The target is FlhE, a flagellar protein from Enterobacterales, and the binder is a nanobody.

Target, numbered straight along the chain as shown: MILPKLTAISLLLSPLLACAASGGGWNGYSVGGTLHMGKQELVSRPLQPNLPPHGRIHRIAWQITLLRPQPAGLKIKLCSQQRCLPLSSLSGRLEVHNTFLARGPFYFVYYVGTPGRLSNPMTVVKNELSITYKFE

Starting nanobody, numbered the same way: QVQLQESGGGLVQSGGSLRLSCAASRNNVKFVAMGWYRQAPGNQRELVASIWGSDDINYVDSVKGRFTISRDIAENTVYLQMNSLNPEDTAVYYCKGIAVAGGETYNYWGKGTQVTVSS

Modelled complex:
């Protein structure tokens, strides 16, 4: 008794890939580092796609994972190409117009105004970024 | 290799002003940010002011309204105008530059310039 398994699913994906020519997206993540002292800026490793896209940025989405609860007064910004965008939360999404080049590189900057050693160092376990862009 | 060099430090009386400058030795490194840190004897080095790009500026609270940071991106130079100085501003002031290249972030530090505010 042999039941043949049908493998007819793979053909359905090809037309969808051909229809995505008007734009695209990329995502990435990095370890953000640890902030031990207030009045210091913590800068993440840069995020950049392997294949640089041509296009204008349309939307960003981000997710920042901390080891511990966020410290009071934490300030976050996303920077690229000599410009920065303040982020009001550890995660979110935002529609943007021509603020950045979609190719990056992008990096997160963290700051806490508390003077001296933080009683609980802030460790950014992961910064995640998703970029959506349109061609031309 | 690019080096950062501070100038403009010195001795000034309380209530006085100084203007610090920091220039890169070469223009072959483009900084995405520049800033000023200071270290008083017995203390940790702390941020005073930073400028990201041309106009994303951060000041620590103790200098807001008294200090002004600015930069000339084309000349790889950053400035700190320090007004209404008081003895608590006495420190070595360090210039910092941040560059992004080859998937990495690089920090560049100057050697520092002494600022002494007498009462």
């Amino acid at each position: 008794m042999i039941l043949p398994k049908l493998t007819a699913i793979s053909l359905l994906l090809s037309p969808l890939l051909a229809c995505a020519a008007s734009g695209g997206g990329w995502n990435g993540y990095s370890v953000g580092g640890t902030l031990h002292m207030g009045k210091q800026e913590l800068v993440s490793r840069p995020l950049q796609p392997n294949l640089p896209p041509h296009g204008r940025i349309h939307r960003i989405a981000w997710q920042i994972t901390l080891l511990r609860p966020q410290p009071a007064g934490l300030k976050i910004k996303l920077c690229s190409q000599q410009r920065c965008l303040p982020l009001s939360s550890l995660s979110g999404r935002l529609e943007v117009h021509n603020t950045f080049l979609a190719r990056g590189p992008f990096y997160f900057v963290y700051y806490v105004g508390t003077p001296g050693r933080l009683s609980n160092p802030m460790t950014v376990v992961k910064n995640e970024l998703s970029i959506t862009y349109k061609f031309e | 290799q690019v080096q950062l060099q501070e100038s403009g430090g010195g001795l000034v009386q309380s209530g006085g002003s100084l203007r610090l400058s920091c220039a890169a030795s070469r223009n072959n490194v483009k900084f995405v940010a520049m800033g000023w840190y200071r270290q008083a004897p017995g203390n940790q080095r702390e941020l005073v002011a930073s400028i990201w790009g041309s106009d994303d500026i951060n000041y620590v609270d103790s200098v807001k309204g008294r200090f002004t940071i600015s930069r000339d991106i084309a000349e790889n130079t950053v400035y700190l105008q320090m007004n209404s100085l008081n003895p608590e501003d006495t420190a070595v002031y360090y210039c910092k530059g941040i560059a992004v290249a080859g998937g990495e972030t690089y920090n560049y530090w100057g050697k520092g310039t002494q600022v002494t505010v007498s009462s």

Everything that follows, the structures as well as the effects on binding, comes out of a computer model, and none of it has been measured at the bench.

We begin with a double change, S50D + G53R, both in the second binding loop, CDR2. The model cannot place the starting nanobody on the target with any certainty, so we can't say what Ser50 or Gly53 touches. The predicted effect is negative, and the template stays as it is. The new pose is just as uncertain, so no contacts explain the result. Both new side chains are charged and larger than the old ones, which may suit the loop poorly, but the pair can't tell us which one matters.

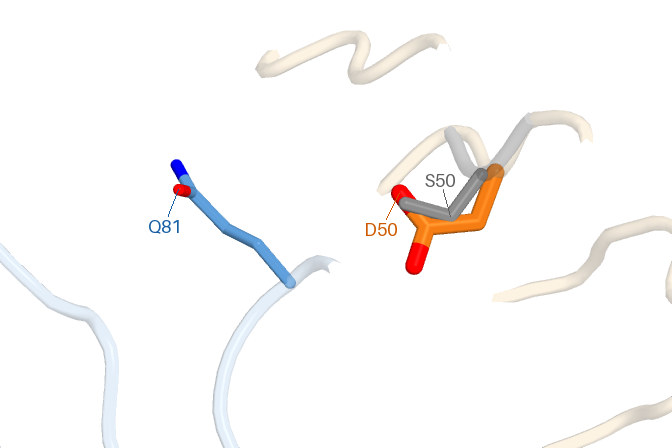
Close-up of S50D, with the old binder laid onto the new pose; the old side chain is gray, the new one orange, and the target's Gln81 blue. Here and below, any dashes link polar atoms that lie close in one sampled model; the text goes by what most predictions agree on, which may be fewer bonds.

Next comes T105L, in the third loop, CDR3. Thr105 is small and carries a hydroxyl; Leu is greasy and has none. What Thr105 touches in the template is again unclear. Predicted affinity decreases, and Thr105 stays. There is still no pose to lean on, though losing the polar hydroxyl is one plausible cause.

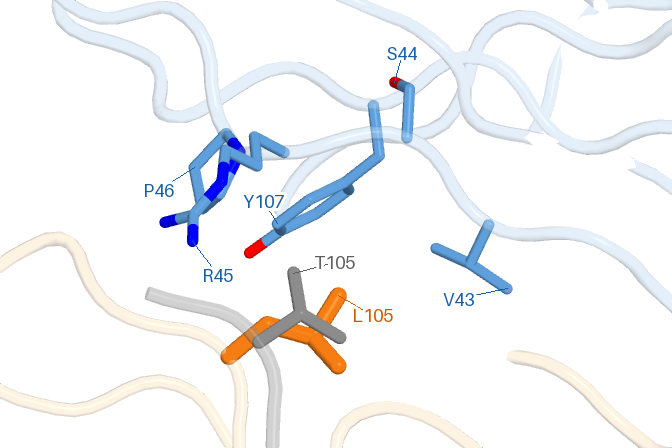
Close-up of T105L, with the target's Val43, Ser44, Arg45, Pro46 and Tyr107 drawn.

Back to CDR2 for G53D. Gly53 has no side chain at all, and the template gives us no reliable contact for it. Asp brings a short, negatively charged one. This variant is predicted to impair binding, so Gly53 remains. The model settles on no dependable arrangement here either. Since Arg in the earlier pair and Asp here have opposite charges, the shared feature is simply added bulk, and that is the safer guess.

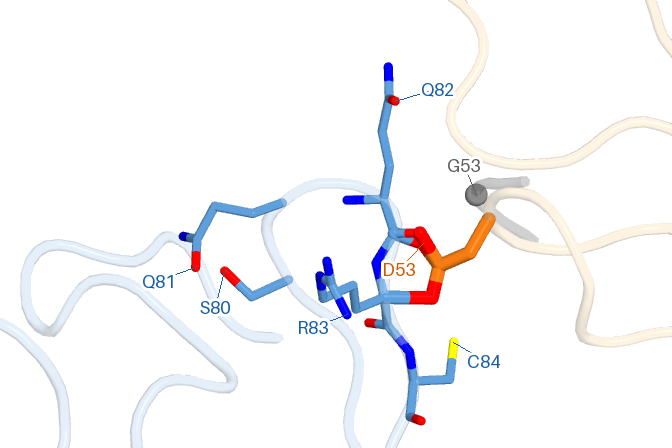
Close-up of G53D, with the target's Ser80, Gln81, Gln82, Arg83 and Cys84 drawn.

Now D56L, toward the end of CDR2. The change swaps a negative charge for a greasy side chain of similar size. Asp56 has no partner we can name with confidence in the template. Predicted affinity is lower with Leu, and the template keeps Asp56. The new pose is no clearer than the old, but the lost charge is the obvious suspect.

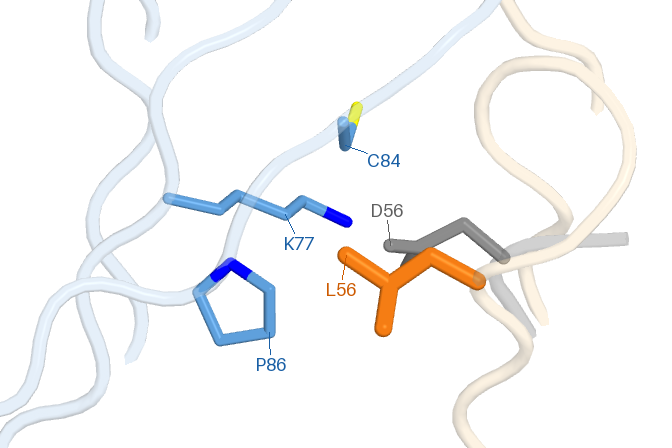
Close-up of D56L, with the target's Lys77, Cys84 and Pro86 drawn.

The next variant moves to the first loop, CDR1, with V32F. Val32 is a compact, greasy residue whose neighbors on the target are not yet settled. Phe keeps the greasy character and adds a large aromatic ring. The predicted effect is negative, and Val32 stays. No trustworthy contacts appear for Phe32, so the extra size is only a tentative explanation.

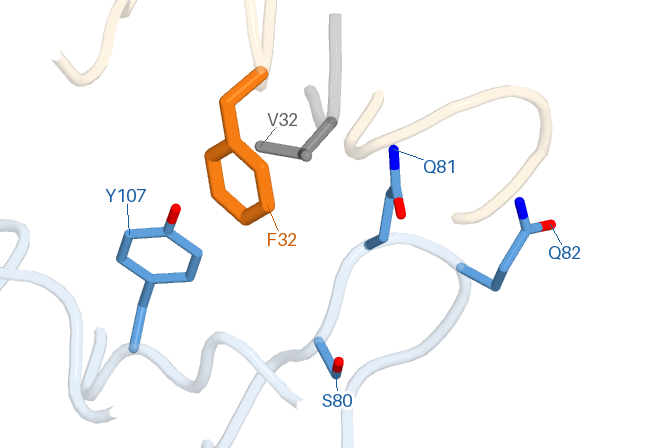
Close-up of V32F, with the target's Ser80, Gln81, Gln82 and Tyr107 drawn.

Here is another pair, G53S + I98W. One change puts a small hydroxyl side chain on Gly53 in CDR2; the other replaces the branched, greasy Ile98 in CDR3 with a bulky aromatic. Neither old residue has a defined contact in the template. Together they are predicted to impair binding, and neither is carried forward. The model still finds no convincing pose. Both changes add volume, but we can't divide the blame between them.

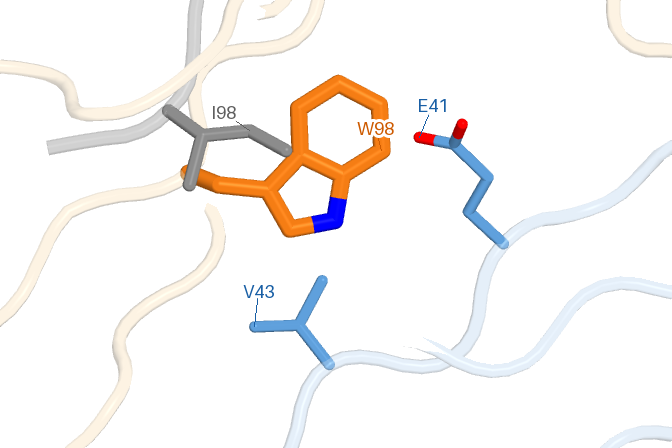
Close-up of I98W, with the target's Glu41 and Val43 drawn.

G53T tests the same glycine alone. Thr is modest in size, uncharged, and branched close to the backbone. As before, nothing firm can be said about what Gly53 touches. Predicted affinity decreases once more, and Gly53 holds its place. No reliable contacts emerge with Thr53. Arg, Asp, Ser and Thr have now all appeared here in losing variants, which fits the idea that this spot has little tolerance for any side chain.

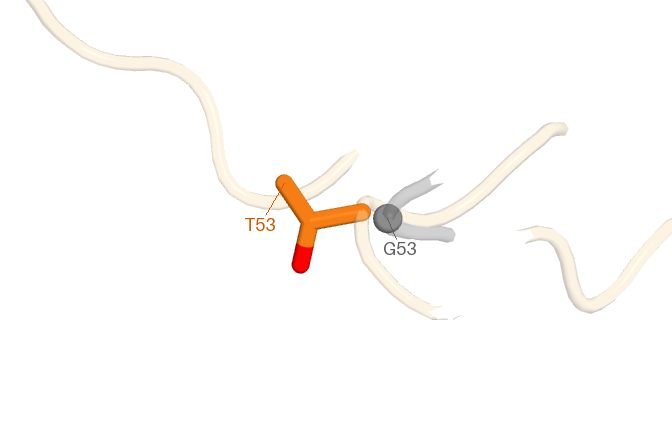
Close-up of G53T, with the old binder laid onto the new pose; no target residue is close enough to be drawn.

A little further along is N58W. Asn58 is polar and medium-sized, and its surroundings in the template are undefined. Trp is the largest side chain available, and mostly greasy. The predicted effect is negative, so Asn58 is retained. The pose remains unresolved, and the contacts offer no explanation. Too much bulk, or the loss of the polar amide, could be responsible.

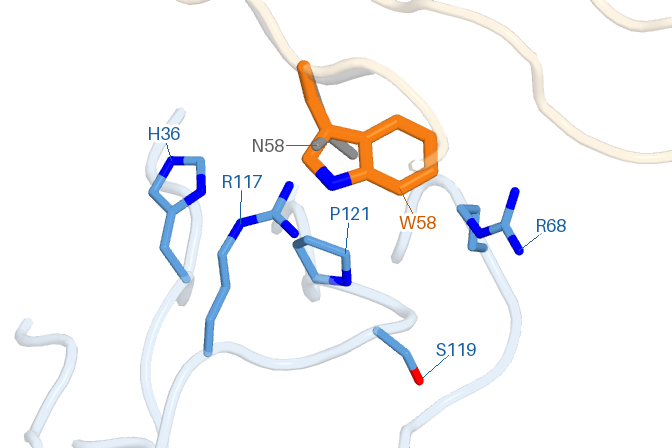
Close-up of N58W, with the old binder laid onto the new pose and the target's His36, Arg68, Arg117, Ser119 and Pro121 drawn.

We return to position 56 with D56P. This change removes the negative charge and also stiffens the backbone, since Pro has a ring that ties into it. Asp56 itself still has no clear partner. Predicted affinity is lower than the template's, and Asp56 stays. With no dependable pose for Pro56, we have only the chemistry to go on: like Leu before it, Pro lacks the charge.

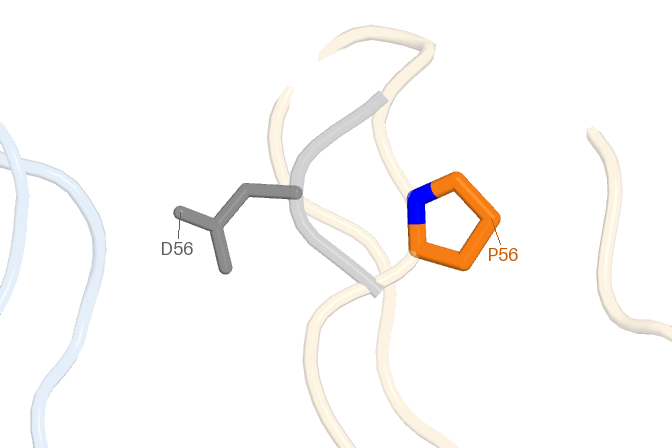
Close-up of D56P, with the old binder laid onto the new pose; no target residue is close enough to be drawn.

S50H goes back to the start of CDR2. The small Ser50, whose contacts are still unknown, gives way to a larger ring that remains polar. The variant is predicted to impair binding, and Ser50 is kept. Again no firm contacts appear. His is much bigger than Ser, as was Asp to a lesser degree in the opening pair, so limited room is a reasonable inference.

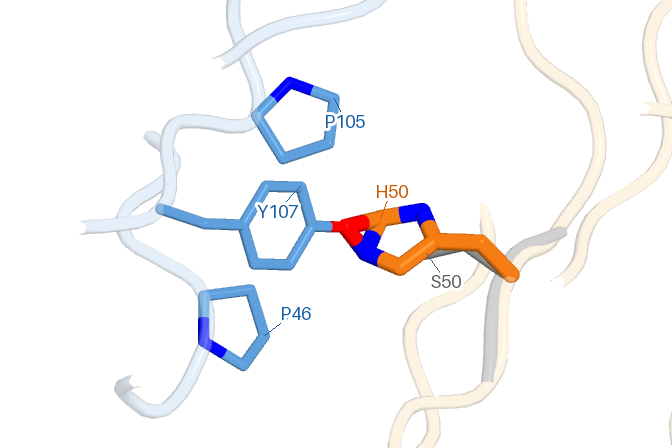
Close-up of S50H, with the old binder laid onto the new pose and the target's Pro46, Pro105 and Tyr107 drawn.

V100L is a gentle change in CDR3: one greasy side chain for another, slightly longer. Val100 has no contact we can trust in the template. This time the predicted effect is positive, and Leu100 is carried into the new template. A contact can now be read, with Leu100 resting against the target's Pro46 and Tyr107. The likely reason is that the longer side chain covers more of this greasy patch.

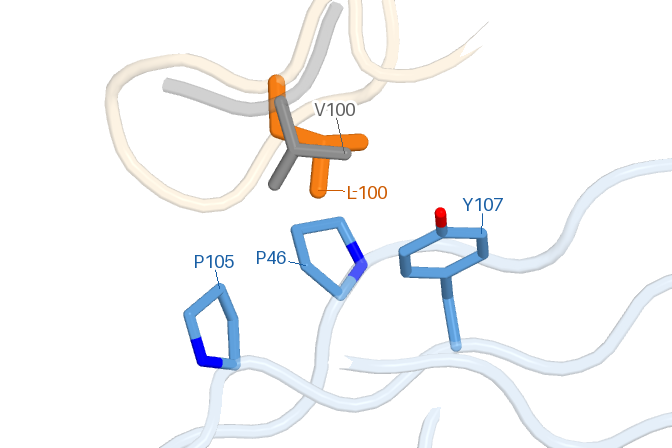
Close-up of V100L, with the target's Pro46, Pro105 and Tyr107 drawn.

On that new template comes S54D, at the tip of CDR2. Ser54 makes only marginal contact with the target's Gln82. Asp adds a negative charge and a little length. Predicted affinity decreases, so Ser54 stays. Asp54 holds no lasting contact with the target, and even the weak touch on Gln82 is gone. Why Asp fails to settle there, the contacts don't say.

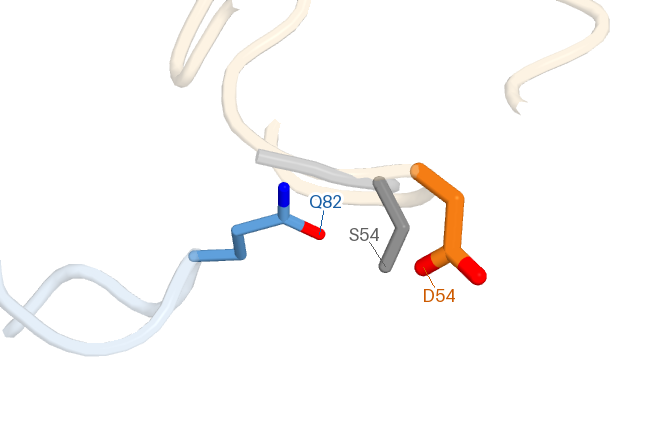
Close-up of S54D, with the target's Gln82 drawn.

The same change now returns with a partner: M34R + S54D. Met34 lies in CDR1 and has no lasting contact with the target; Ser54 still only grazes Gln82. Arg34 brings a long, positively charged side chain in place of a greasy one. The pair is predicted to improve binding, and both changes join the template. Arg34 doesn't hold onto the target either, but Asp54 now pairs backbone to backbone with Gln82 and lies against it. Elsewhere the binder's Tyr37, a framework residue, gains contact with Gln40 and a side-chain hydrogen bond to the backbone of Glu41. Because S54D alone does worse, the pairing seems to matter, perhaps through an indirect effect of Arg34. M34R alone is untested, so that stays a guess.

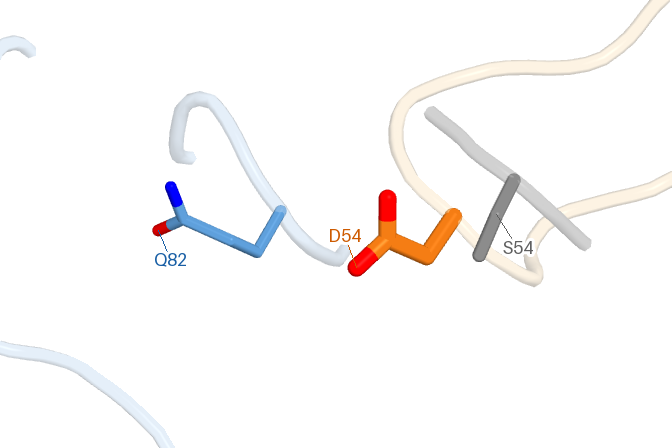
Close-up of S54D in the M34R + S54D variant, with the target's Gln82 drawn.

W52F concerns the aromatic residue in the middle of CDR2. Trp52 is already busy: it hydrogen-bonds to the target's Glu41 and nestles against Glu41, Val43, Lys77, Cys84, Tyr107 and Val109. Phe is smaller and can't form that side-chain hydrogen bond. Predicted affinity increases by a large margin, and Phe52 enters the template. The hydrogen bond disappears, yet contact with all six target residues remains. A smaller, wholly greasy ring may simply fit this pocket better, although the contact list alone doesn't account for so large a gain.

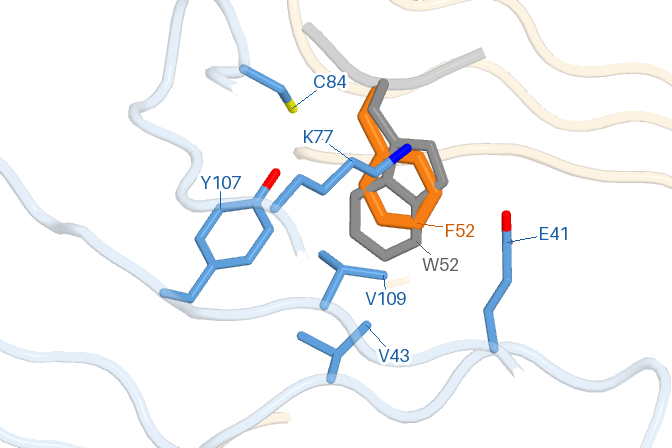
Close-up of W52F, with the target's Glu41, Val43, Lys77, Cys84, Tyr107 and Val109 drawn.

With that in place, D54E asks about length. Asp54 pairs through its backbone with Gln82 and sits against it. Glu keeps the same charge but is longer. Predicted affinity drops sharply, and Asp54 stays. The model loses its grip on the pose, so no contacts remain to compare. Since the charge is unchanged, the added length is the likeliest culprit.

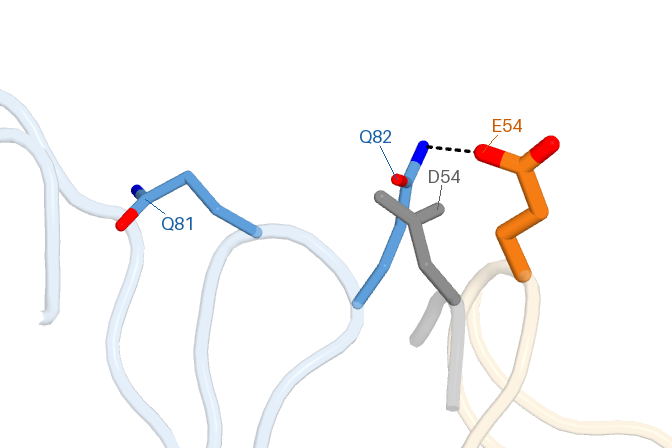
Close-up of D54E, with the target's Gln81 and Gln82 drawn.

V32F now gets a second hearing, on a template whose pose is readable. Val32 sits against the target's Tyr107. The question is whether an aromatic ring does more there. It is predicted to impair binding, and strongly, so Val32 remains. Phe32 does keep Tyr107 and adds Gln81, but Leu100 loses its contact with Tyr107 and Thr105 loses its contact with Val43. The bulkier ring probably disturbs how CDR3 settles, costing more than it brings.

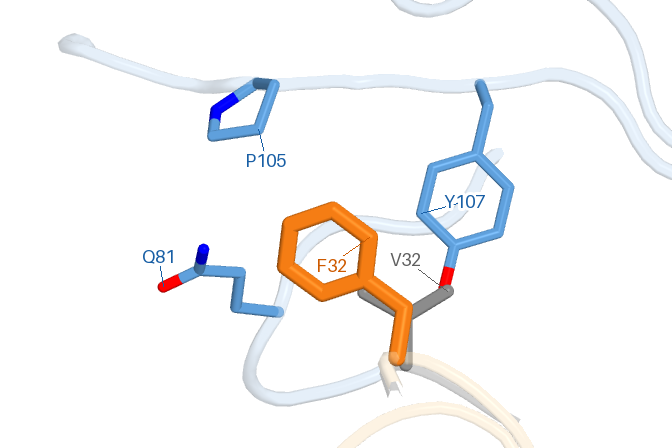
Close-up of V32F on the newer template, with the target's Gln81, Pro105 and Tyr107 drawn.

D56N is the subtlest change yet at position 56. Asp56 now has clear partners: it forms a salt bridge with the target's Lys77 and also lies against Lys77 and Cys84. Asn is nearly the same size and still polar, but neutral. The predicted effect is strongly negative, and Asp56 is kept. The confident pose dissolves. As the main difference is the charge, loss of the salt bridge is the natural explanation, and it fits the earlier results with Leu and Pro.

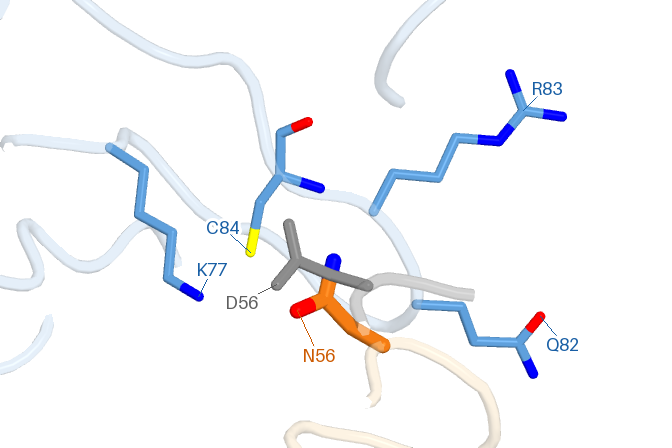
Close-up of D56N, with the target's Lys77, Gln82, Arg83 and Cys84 drawn.

D55F changes the neighboring residue. Asp55 makes only slight contact with the target's Gln82 and Arg83, and Phe replaces its negative charge with a large greasy ring. Predicted affinity falls steeply, and Asp55 stays. No reliable pose survives. Both the lost charge and the added bulk could contribute, and this one variant can't separate them.

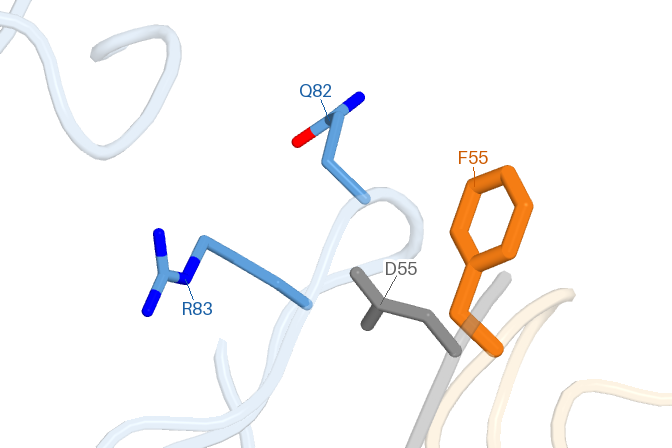
Close-up of D55F, with the target's Gln82 and Arg83 drawn.

The best design, then, is the template carrying V100L, M34R, S54D and W52F. Its predicted affinity is far higher than that of the starting nanobody, and its modelled pose is confident.

Final nanobody: QVQLQESGGGLVQSGGSLRLSCAASRNNVKFVARGWYRQAPGNQRELVASIFGDDDINYVDSVKGRFTISRDIAENTVYLQMNSLNPEDTAVYYCKGIALAGGETYNYWGKGTQVTVSS

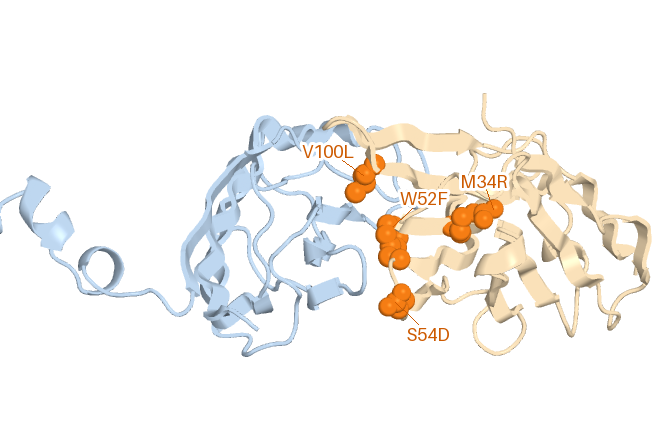
The whole final complex, with the target pale blue, the binder pale orange, and the side chains that differ from the start shown as orange spheres.

So what does this target want from a binder? The predictions favor a compact aromatic at position 52, set among Glu41, Val43, Lys77, Cys84, Tyr107 and Val109; Phe does much better than Trp, and nothing else has been tried. Beside it, position 56 wants a negative charge for Lys77. Leu, Pro and Asn all lose.

At position 54, Asp works beside Gln82, but its benefit appears only together with M34R, and the longer Glu is strongly disfavored. Position 55 is best left as Asp rather than a large aromatic. Ser50, which hydrogen-bonds to Glu41 in the final pose, should stay small, though only His has been tested there alone. Gly53 is best left bare: Asp and Thr each lose alone, and Arg and Ser lose in pairs.

Around Tyr107, the model prefers modest greasy side chains: Val at 32, where Phe fails twice, and Leu at 100, which also reaches Pro46 and Pro105. Thr105 suits its place, touching Val43 and hydrogen-bonding to the backbone of Ser44, and Leu does worse there. Ile98 also rests on Val43, but the case against Trp comes only from a pair. Trp is disfavored at 58 too.

Other contacts are untested by any change, so their value is read from the pose alone. The binder's Glu46 and Glu104 form salt bridges with the target's Lys39 and Arg45, which suggests keeping negative charges opposite those basic residues. The binder's Leu47 pairs backbone to backbone with Lys39, while Tyr37 holds the backbone of Glu41. The things to avoid are extra bulk in CDR1 and CDR2, and the loss of the acid that faces Lys77.